The target is a DUF1902 domain-containing protein from Streptomyces.

Target sequence: MATTTYWTWIVECDEPGTGRRIASEGEVLAPLDATEQEIRQRLFPDLTAELQRRYGAGFQVEDLAPSCRFDRK

Starting nanobody, numbered sequentially along the chain, as is the target: EVQLQASGGGFVQPGGSLRLSCAASGATFSTGVVGWFRQAPGKEREFVSAIDWSDGDEHYYADSVKGRFTISRDNSKNTVYLQMNSLRAEDTATYYCAWSDGYIFRDGADYWGQGTQVTVSS

Structure prediction before any mutation:
Amino acid sequence: MATTTYWTWIVECDEPGTGRRIASEGEVLAPLDATEQEIRQRLFPDLTAELQRRYGAGFQVEDLAPSCRFDRK
Amino acid sequence: EVQLQASGGGFVQPGGSLRLSCAASGATFSTGVVGWFRQAPGKEREFVSAIDWSDGDEHYYADSVKGRFTISRDNSKNTVYLQMNSLRAEDTATYYCAWSDGYIFRDGADYWGQGTQVTVSS
């Protein structure tokens, strides 16, 4: 029985302090019954931490939500 | 305790082939997804390929590797393989295997292996 779904995601946002446009994209495999909201809840803490390491502690989860798109494949 | 061991990396010329293996100890791959990710120095870890262990025939590939890489499993050996053909310089990276019974993405999985180095250079 298949138990997973395959999704691509992209986040486009402004770097805090500079205003430079940045983009991050990738893939996620999720349980068959996962919703986009559940995937966001799982992904965003790790993605936020990654962006904070790379671009600074000013990144917030709220900065990502309006710019994030998920495509189930 | 569950441990994943990735192996099979090496040095190869462009156009060459390698087969990576990911074996689990401490548990059997019984459900969920086993995947391969790779990371080159200075770059983010990226998805390569994955197989749904429960279904066995559900395979996923990043666009950059479709047609060149093939993921497979051997239930009797509790092992997942990644056959890499037509290798290119941009495939140079440390390859990590991961296993999860839920979500898997480049920074999140229930279990990660140590990684195996693949270097493609003339």
């Amino acid at each position: 029985m298949a138990t997973t779904t395959y999704w691509t995601w992209i986040v486009e946002c402004d770097e805090p302090g500079t205003g430079r446009r940045i983009a991050s994209e990738g893939e996620v495999l999720a349980p068959l019954d996962a919703t986009e909201q559940e995937i966001r809840q799982r992904l965003f803490p790790d993605l936020t931490a990654e962006l904070q390491r790379r671009y600074g502690a000013g990144f917030q989860v709220e900065d990502l939500a309006p710019s994030c798109r998920f495509d189930r494949k | 305790e569950v441990q994943l061991q990735a192996s099979g990396g090496g040095f190869v010329q462009p156009g060459g082939s390698l087969r990576l293996s990911c074996a689990a100890s401490g548990a059997t791959f019984s459900t969920g997804v086993v995947g391969w990710f790779r990371q080159a120095p200075g770059k983010e870890r990226e998805f390569v390929s994955a197989i749904d262990w429960s279904d066995g025939d559900e395979h996923y590939y990043a666009d950059s590797v479709k047609g060149r890489f093939t993921i497979s499993r051997d239930n009797s050996k509790n092992t997942v393989y990644l056959q890499m053909n037509s290798l290119r310089a941009e495939d140079t990276a440390t390859y990590y295997c991961a296993w999860s019974d839920g979500y898997i993405f480049r920074d999140g999985a229930d279990y990660w292996g140590q990684g195996t180095q693949v270097t493609v250079s003339s």

All structures and binding effects described here are computed, and none has been measured.

## Variant 1: the CDR3 tip

With Y103F, I104P and R106F, predicted affinity is much lower, and no reliable binding mode emerges. In the template, the best design so far, I104 shares a backbone hydrogen bond with target L29, and R106 forms a salt bridge with target E50. Proline lacks an amide hydrogen and phenylalanine lacks a charge, so both links may suffer. Y103, lying against target A30, P31 and their neighbours, loses only its hydroxyl.

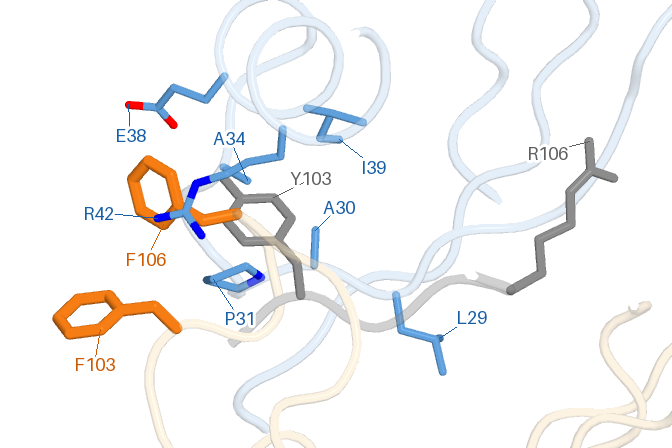
Y103F and R106F laid onto the template's pose near target L29, P31 and R42, with old side chains gray, new ones orange and target residues blue. Each close-up shows one of several predicted models, with close polar atoms joined by dashes; the discussion ignores those that don't recur across predictions.

## Variant 2: positions 52 and 108

D52N with G108P is predicted to be very harmful, leaving the complex uncertain. The binder's D52, in CDR2, hydrogen-bonds to target T3 and T4, and an amide may accept such bonds less well than a carboxylate. Proline could also strain CDR3, where G108 only grazes target D46.

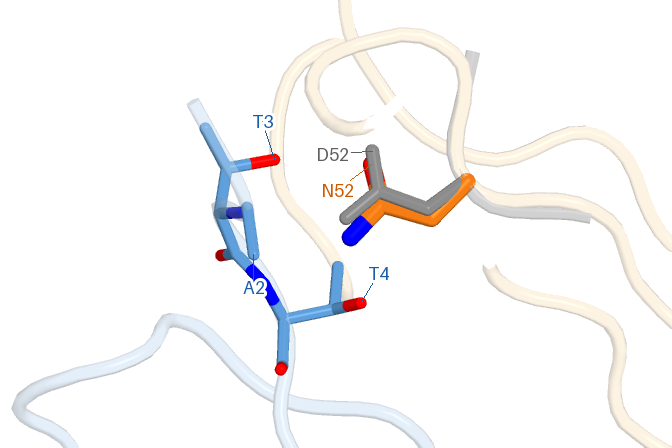
D52N laid onto the template's pose, beside target A2, T3 and T4.

## Variant 3: positions 105, 107 and 108

F105Y, D107N and G108D together give much higher predicted affinity. Y105 keeps the phenylalanine's contacts with target V28, L43 and D46, reaches target W9, and hydrogen-bonds to target E50. N107 replaces an acid that sat close to that same glutamate with a hydrogen-bond partner. D108 gains a salt bridge to target R42, although it lies near the like-charged target D46. A better match to the charges of this helix probably explains the gain, but no single mutation can be credited. All three enter the template.

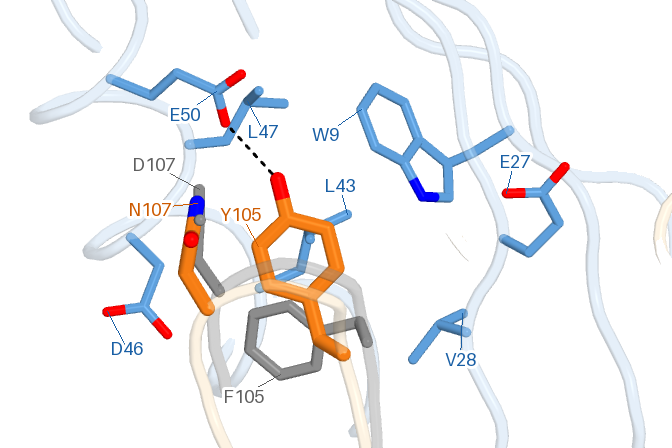
F105Y and D107N near target W9, V28, L43, D46 and E50.

## Variant 4: positions 103 to 105

Predicted affinity is far lower for Y103G, I104Y and Y105F, which yield no dependable pose. Glycine removes a ring that rests on target V28 and R42 in this template's model, while F105 lacks the hydroxyl available to bond with target E50. Tyrosine at binder position 104 might also fit poorly against target L29.

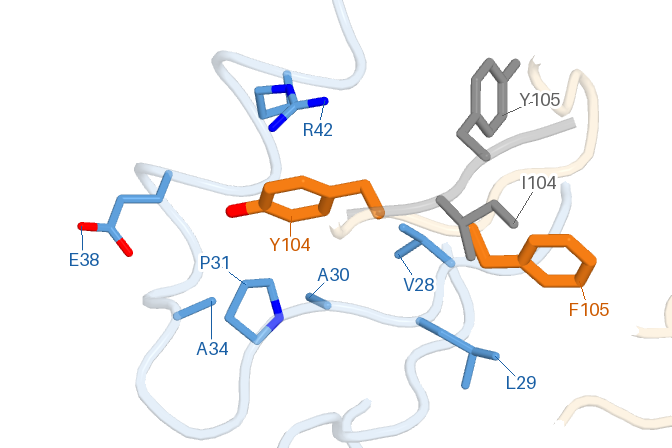
I104Y and Y105F with target V28, L29, P31 and R42.

## Variant 5: positions 54 and 58

The CDR2 pair S54G and E58P is predicted to be helpful. G54 gives up the serine's hydrogen bond to the backbone of target M1, and P58 touches target A2 just as the glutamate did. These contacts do not explain the gain, although glycine and proline may favor a suitable loop shape.

Both mutations are carried forward. In the updated template's model, CDR3 makes somewhat different contacts: Y105 hydrogen-bonds to the backbone of target R42, N107 bonds to target D46, and R106 pairs with both target D46 and E50.

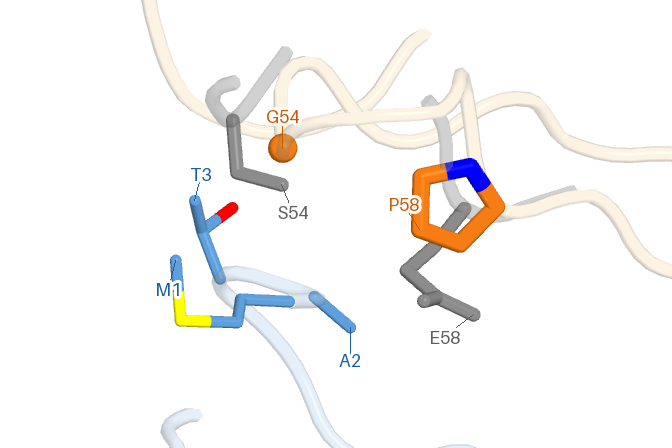
S54G and E58P beside target M1, A2 and T3.

## Variant 6: positions 55, 103 and 108

Combining D55G, Y103N and D108E is predicted to be very harmful, and the binder cannot be placed with confidence. Asparagine probably covers too little of the surface that Y103 occupies at target A30, P31, A34 and R42. E108 keeps the charge used to bind that arginine but is longer, and G55 may loosen the backbone that bonds to target M1.

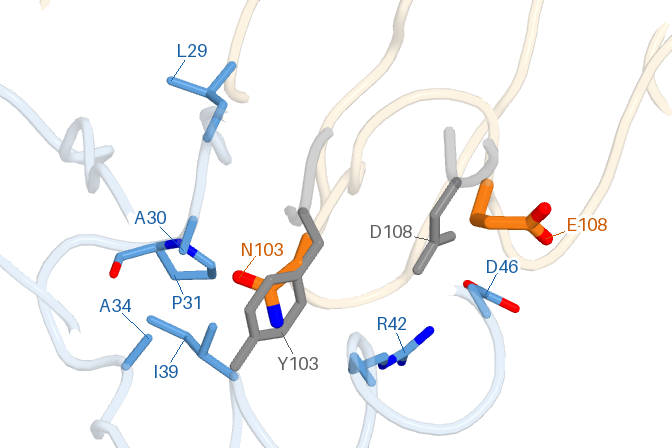
Y103N and D108E near target A30, P31, A34, R42 and D46.

## Variant 7: positions 52, 54 and 106

For D52H, G54A and R106K, predicted affinity is much lower and the pose is unresolved. Histidine is unlikely to reproduce the aspartate's hydrogen bonds to target T3 and T4, and A54 may restrict the loop. K106 remains positive but may span target D46 and E50 less readily than arginine.

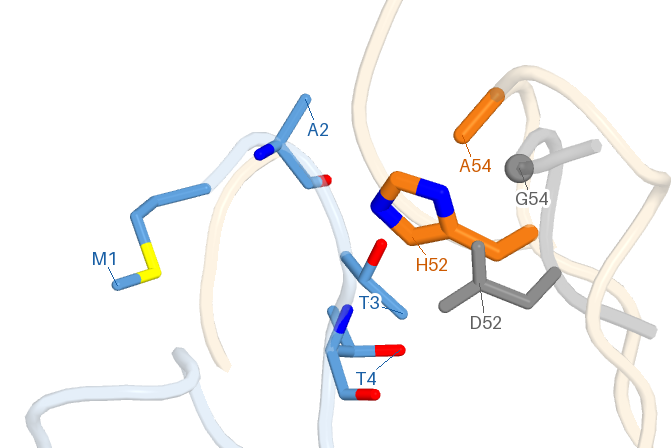
D52H and G54A beside target M1, A2, T3 and T4.

## Variant 8: two glycines

G54L and G102R are predicted to be strongly harmful together, with no convincing complex. The binder's G54 brushes target M1 and T3, while G102 in CDR3 lies near target T4 and L29 to P31. Such light contacts may conceal a need for little bulk or for backbone angles that suit glycine.

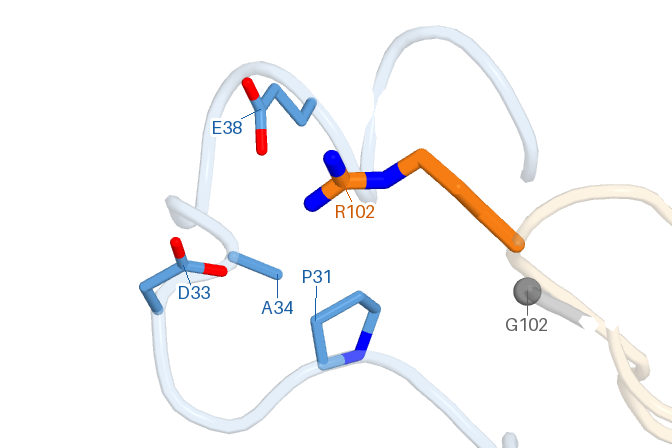
G102R near target P31, D33, A34 and E38.

## Variant 9: all three CDRs

Predicted affinity is far lower with G32T, D52G and I104F, and the binder shifts on the target. G52 loses the hydrogen bonds to target T3 and T4. F104 retains the backbone bond to target L29 but not the isoleucine's packing, and T32 makes no lasting contact. New bonds between binder W53 and target T4 apparently fail to compensate.

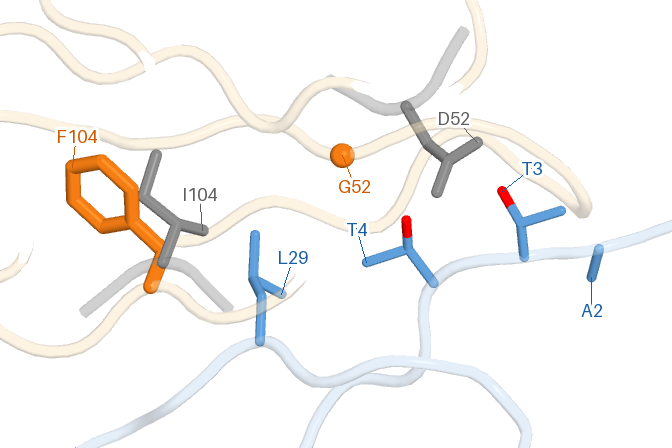
D52G and I104F with target A2, T3, T4 and L29.

## Variant 10: positions 105 to 107

Y105V, R106L and N107G are predicted to be very harmful. V105 and L106 still meet the target, the leucine nestling against its W9, L43, D46 and L47. However, the hydrogen bonds from binder positions 105 and 107 vanish, as do the salt bridges from 106 and from the unchanged D108. Nonpolar contact seems a poor substitute for polar pairing along this helix.

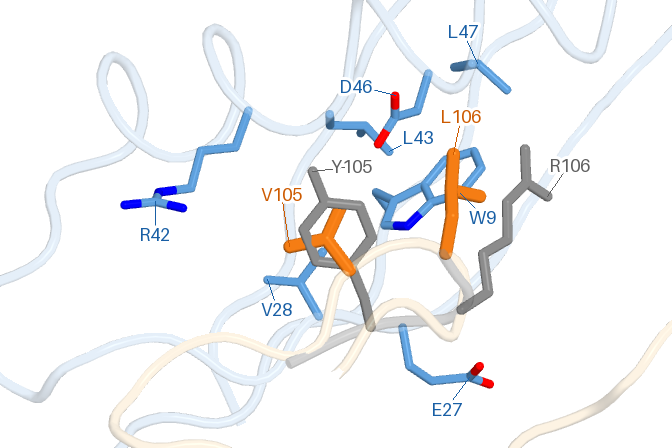
Y105V and R106L among target W9, V28, R42, L43, D46 and L47.

## Variant 11: positions 58, 107 and 108

With P58E, N107H and D108Q, predicted affinity is again much lower. E58 restores the starting residue and still touches target A2. H107 loses the hydrogen bond to target D46, and the neutral Q108 loses the salt bridge to target R42. These CDR3 losses are the likelier cause, although the reversion may contribute.

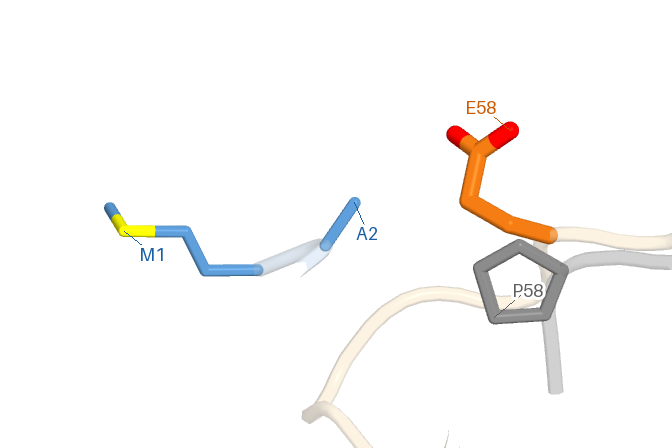
P58E beside target M1 and A2.

## Variant 12: positions 103 and 107

Y103W with N107S is predicted to be harmless, leaving computed affinity about the same. W103 keeps the tyrosine's contacts and extends to target V28, E38 and I39, while S107 preserves the hydrogen bond to target D46. Each appears to fill its predecessor's role, but the wider contact brings no net gain, and the template is retained.

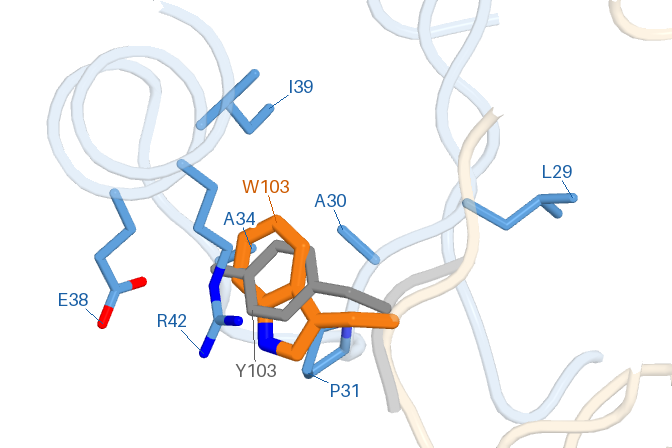
Y103W against target A30, P31, A34, E38, I39 and R42.

## Variant 13: positions 32, 52 and 108

The set G32A, D52F and D108N gives far lower predicted affinity and no trustworthy pose. Phenylalanine's ring cannot hydrogen-bond to target T3 and T4, and N108 lacks the charge that pairs with target R42. Either loss could matter more than the methyl added in CDR1, where G32 only skims target T3.

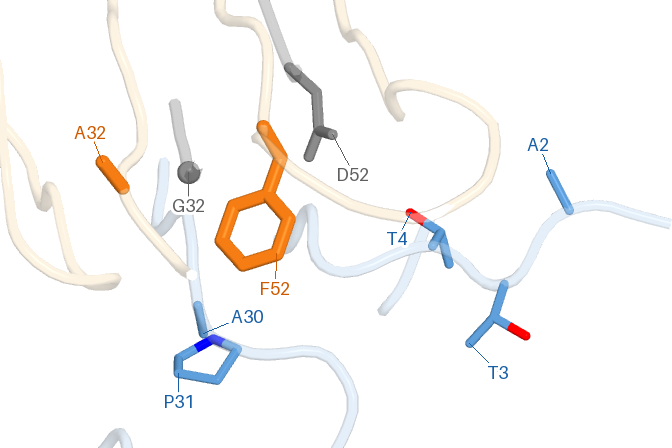
D52F and G32A near target A2, T3, T4, A30 and P31.

## Variant 14: positions 52, 58 and 102

D52L, P58R and G102W are predicted to be highly harmful, and the binding mode is undefined. Leucine resembles aspartate in shape but offers target T3 and T4 no polar side-chain partner. R58 removes the proline beside target A2, and W102 may crowd the region around target P31.

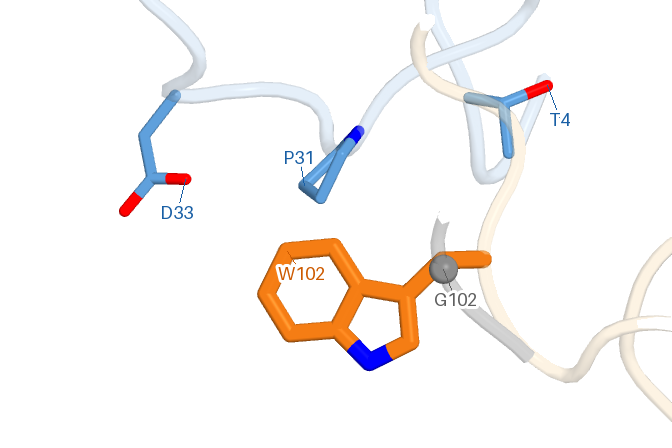
G102W laid onto the template's pose, near target T4, P31 and D33.

## Variant 15: positions 55, 105 and 106

Predicted affinity is much lower after D55F, Y105W and R106E, with no settled placement of the binder. E106 puts a negative charge where arginine paired with target D46 and E50, making repulsion a plausible cause. The larger W105 may also disturb the fit at target V28 and R42, and F55 the backbone bond to target M1.

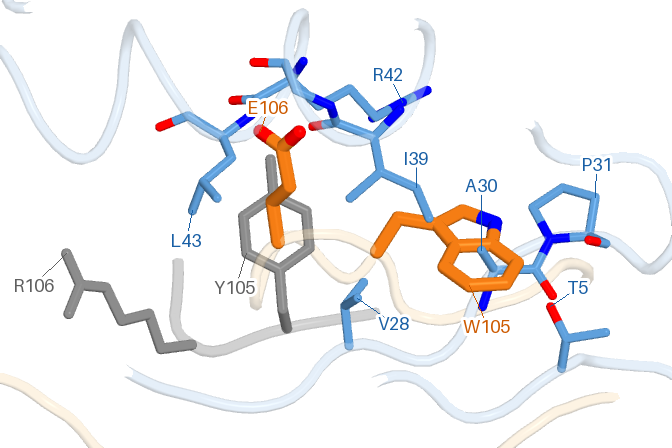
Y105W and R106E laid onto the template's pose, with target V28, I39, R42 and L43.

## Variant 16: positions 33, 55 and 105

V33P, D55E and Y105E are predicted to be very harmful, and the pose moves. P33 loses the valine's contact with target T4 and L29, and E55 no longer bonds to target M1. E105 trades an aromatic ring for an acid close to target D46. The binder's R106 and N107 also lose their links to that aspartate, consistent with an unfavorable charge disrupting this region.

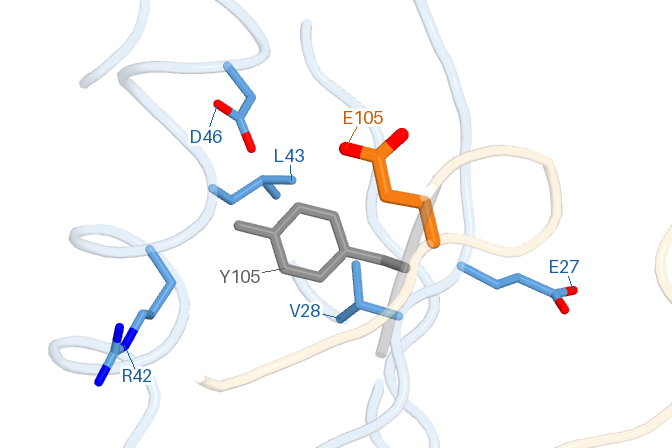
Y105E near target E27, V28, R42, L43 and D46.

## What the predictions favor

The best design is variant 5, which carries S54G, E58P, F105Y, D107N and G108D. Its modelled interface is confident, and its predicted affinity is much higher than that of the starting nanobody.

Final sequence: EVQLQASGGGFVQPGGSLRLSCAASGATFSTGVVGWFRQAPGKEREFVSAIDWGDGDPHYYADSVKGRFTISRDNSKNTVYLQMNSLRAEDTATYYCAWSDGYIYRNDADYWGQGTQVTVSS

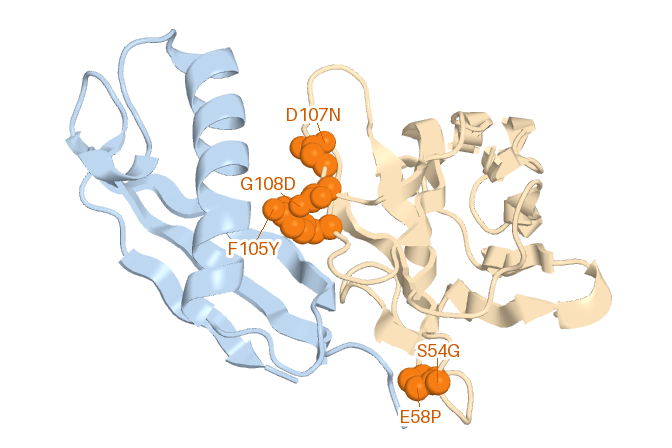
The final complex, with the target pale blue, the binder pale orange and side chains that differ from the start as orange spheres.

Because every variant combines mutations, preferences at single positions remain inferences. At the target's N-terminus, the predictions favor binder D52 as the hydrogen-bond partner of target T3 and T4; every variant replacing it fares much worse. Nearby, G54 and P58 are favored as a pair. Around target L29, the models retain I104 with its backbone bond, supported by binder V33, F47 and Y60, and they favor a large aromatic residue, tyrosine or tryptophan, at binder position 103.

Along the target helix bearing R42, D46 and E50, the predictions favor complementary polar chemistry: tyrosine at binder position 105, arginine at 106, a small neutral hydrogen-bonding residue such as asparagine or serine at 107, and aspartate at 108. They argue against acids at 105 to 107, against exchanging this polar network for nonpolar packing, and against bulk at binder G54 and G102.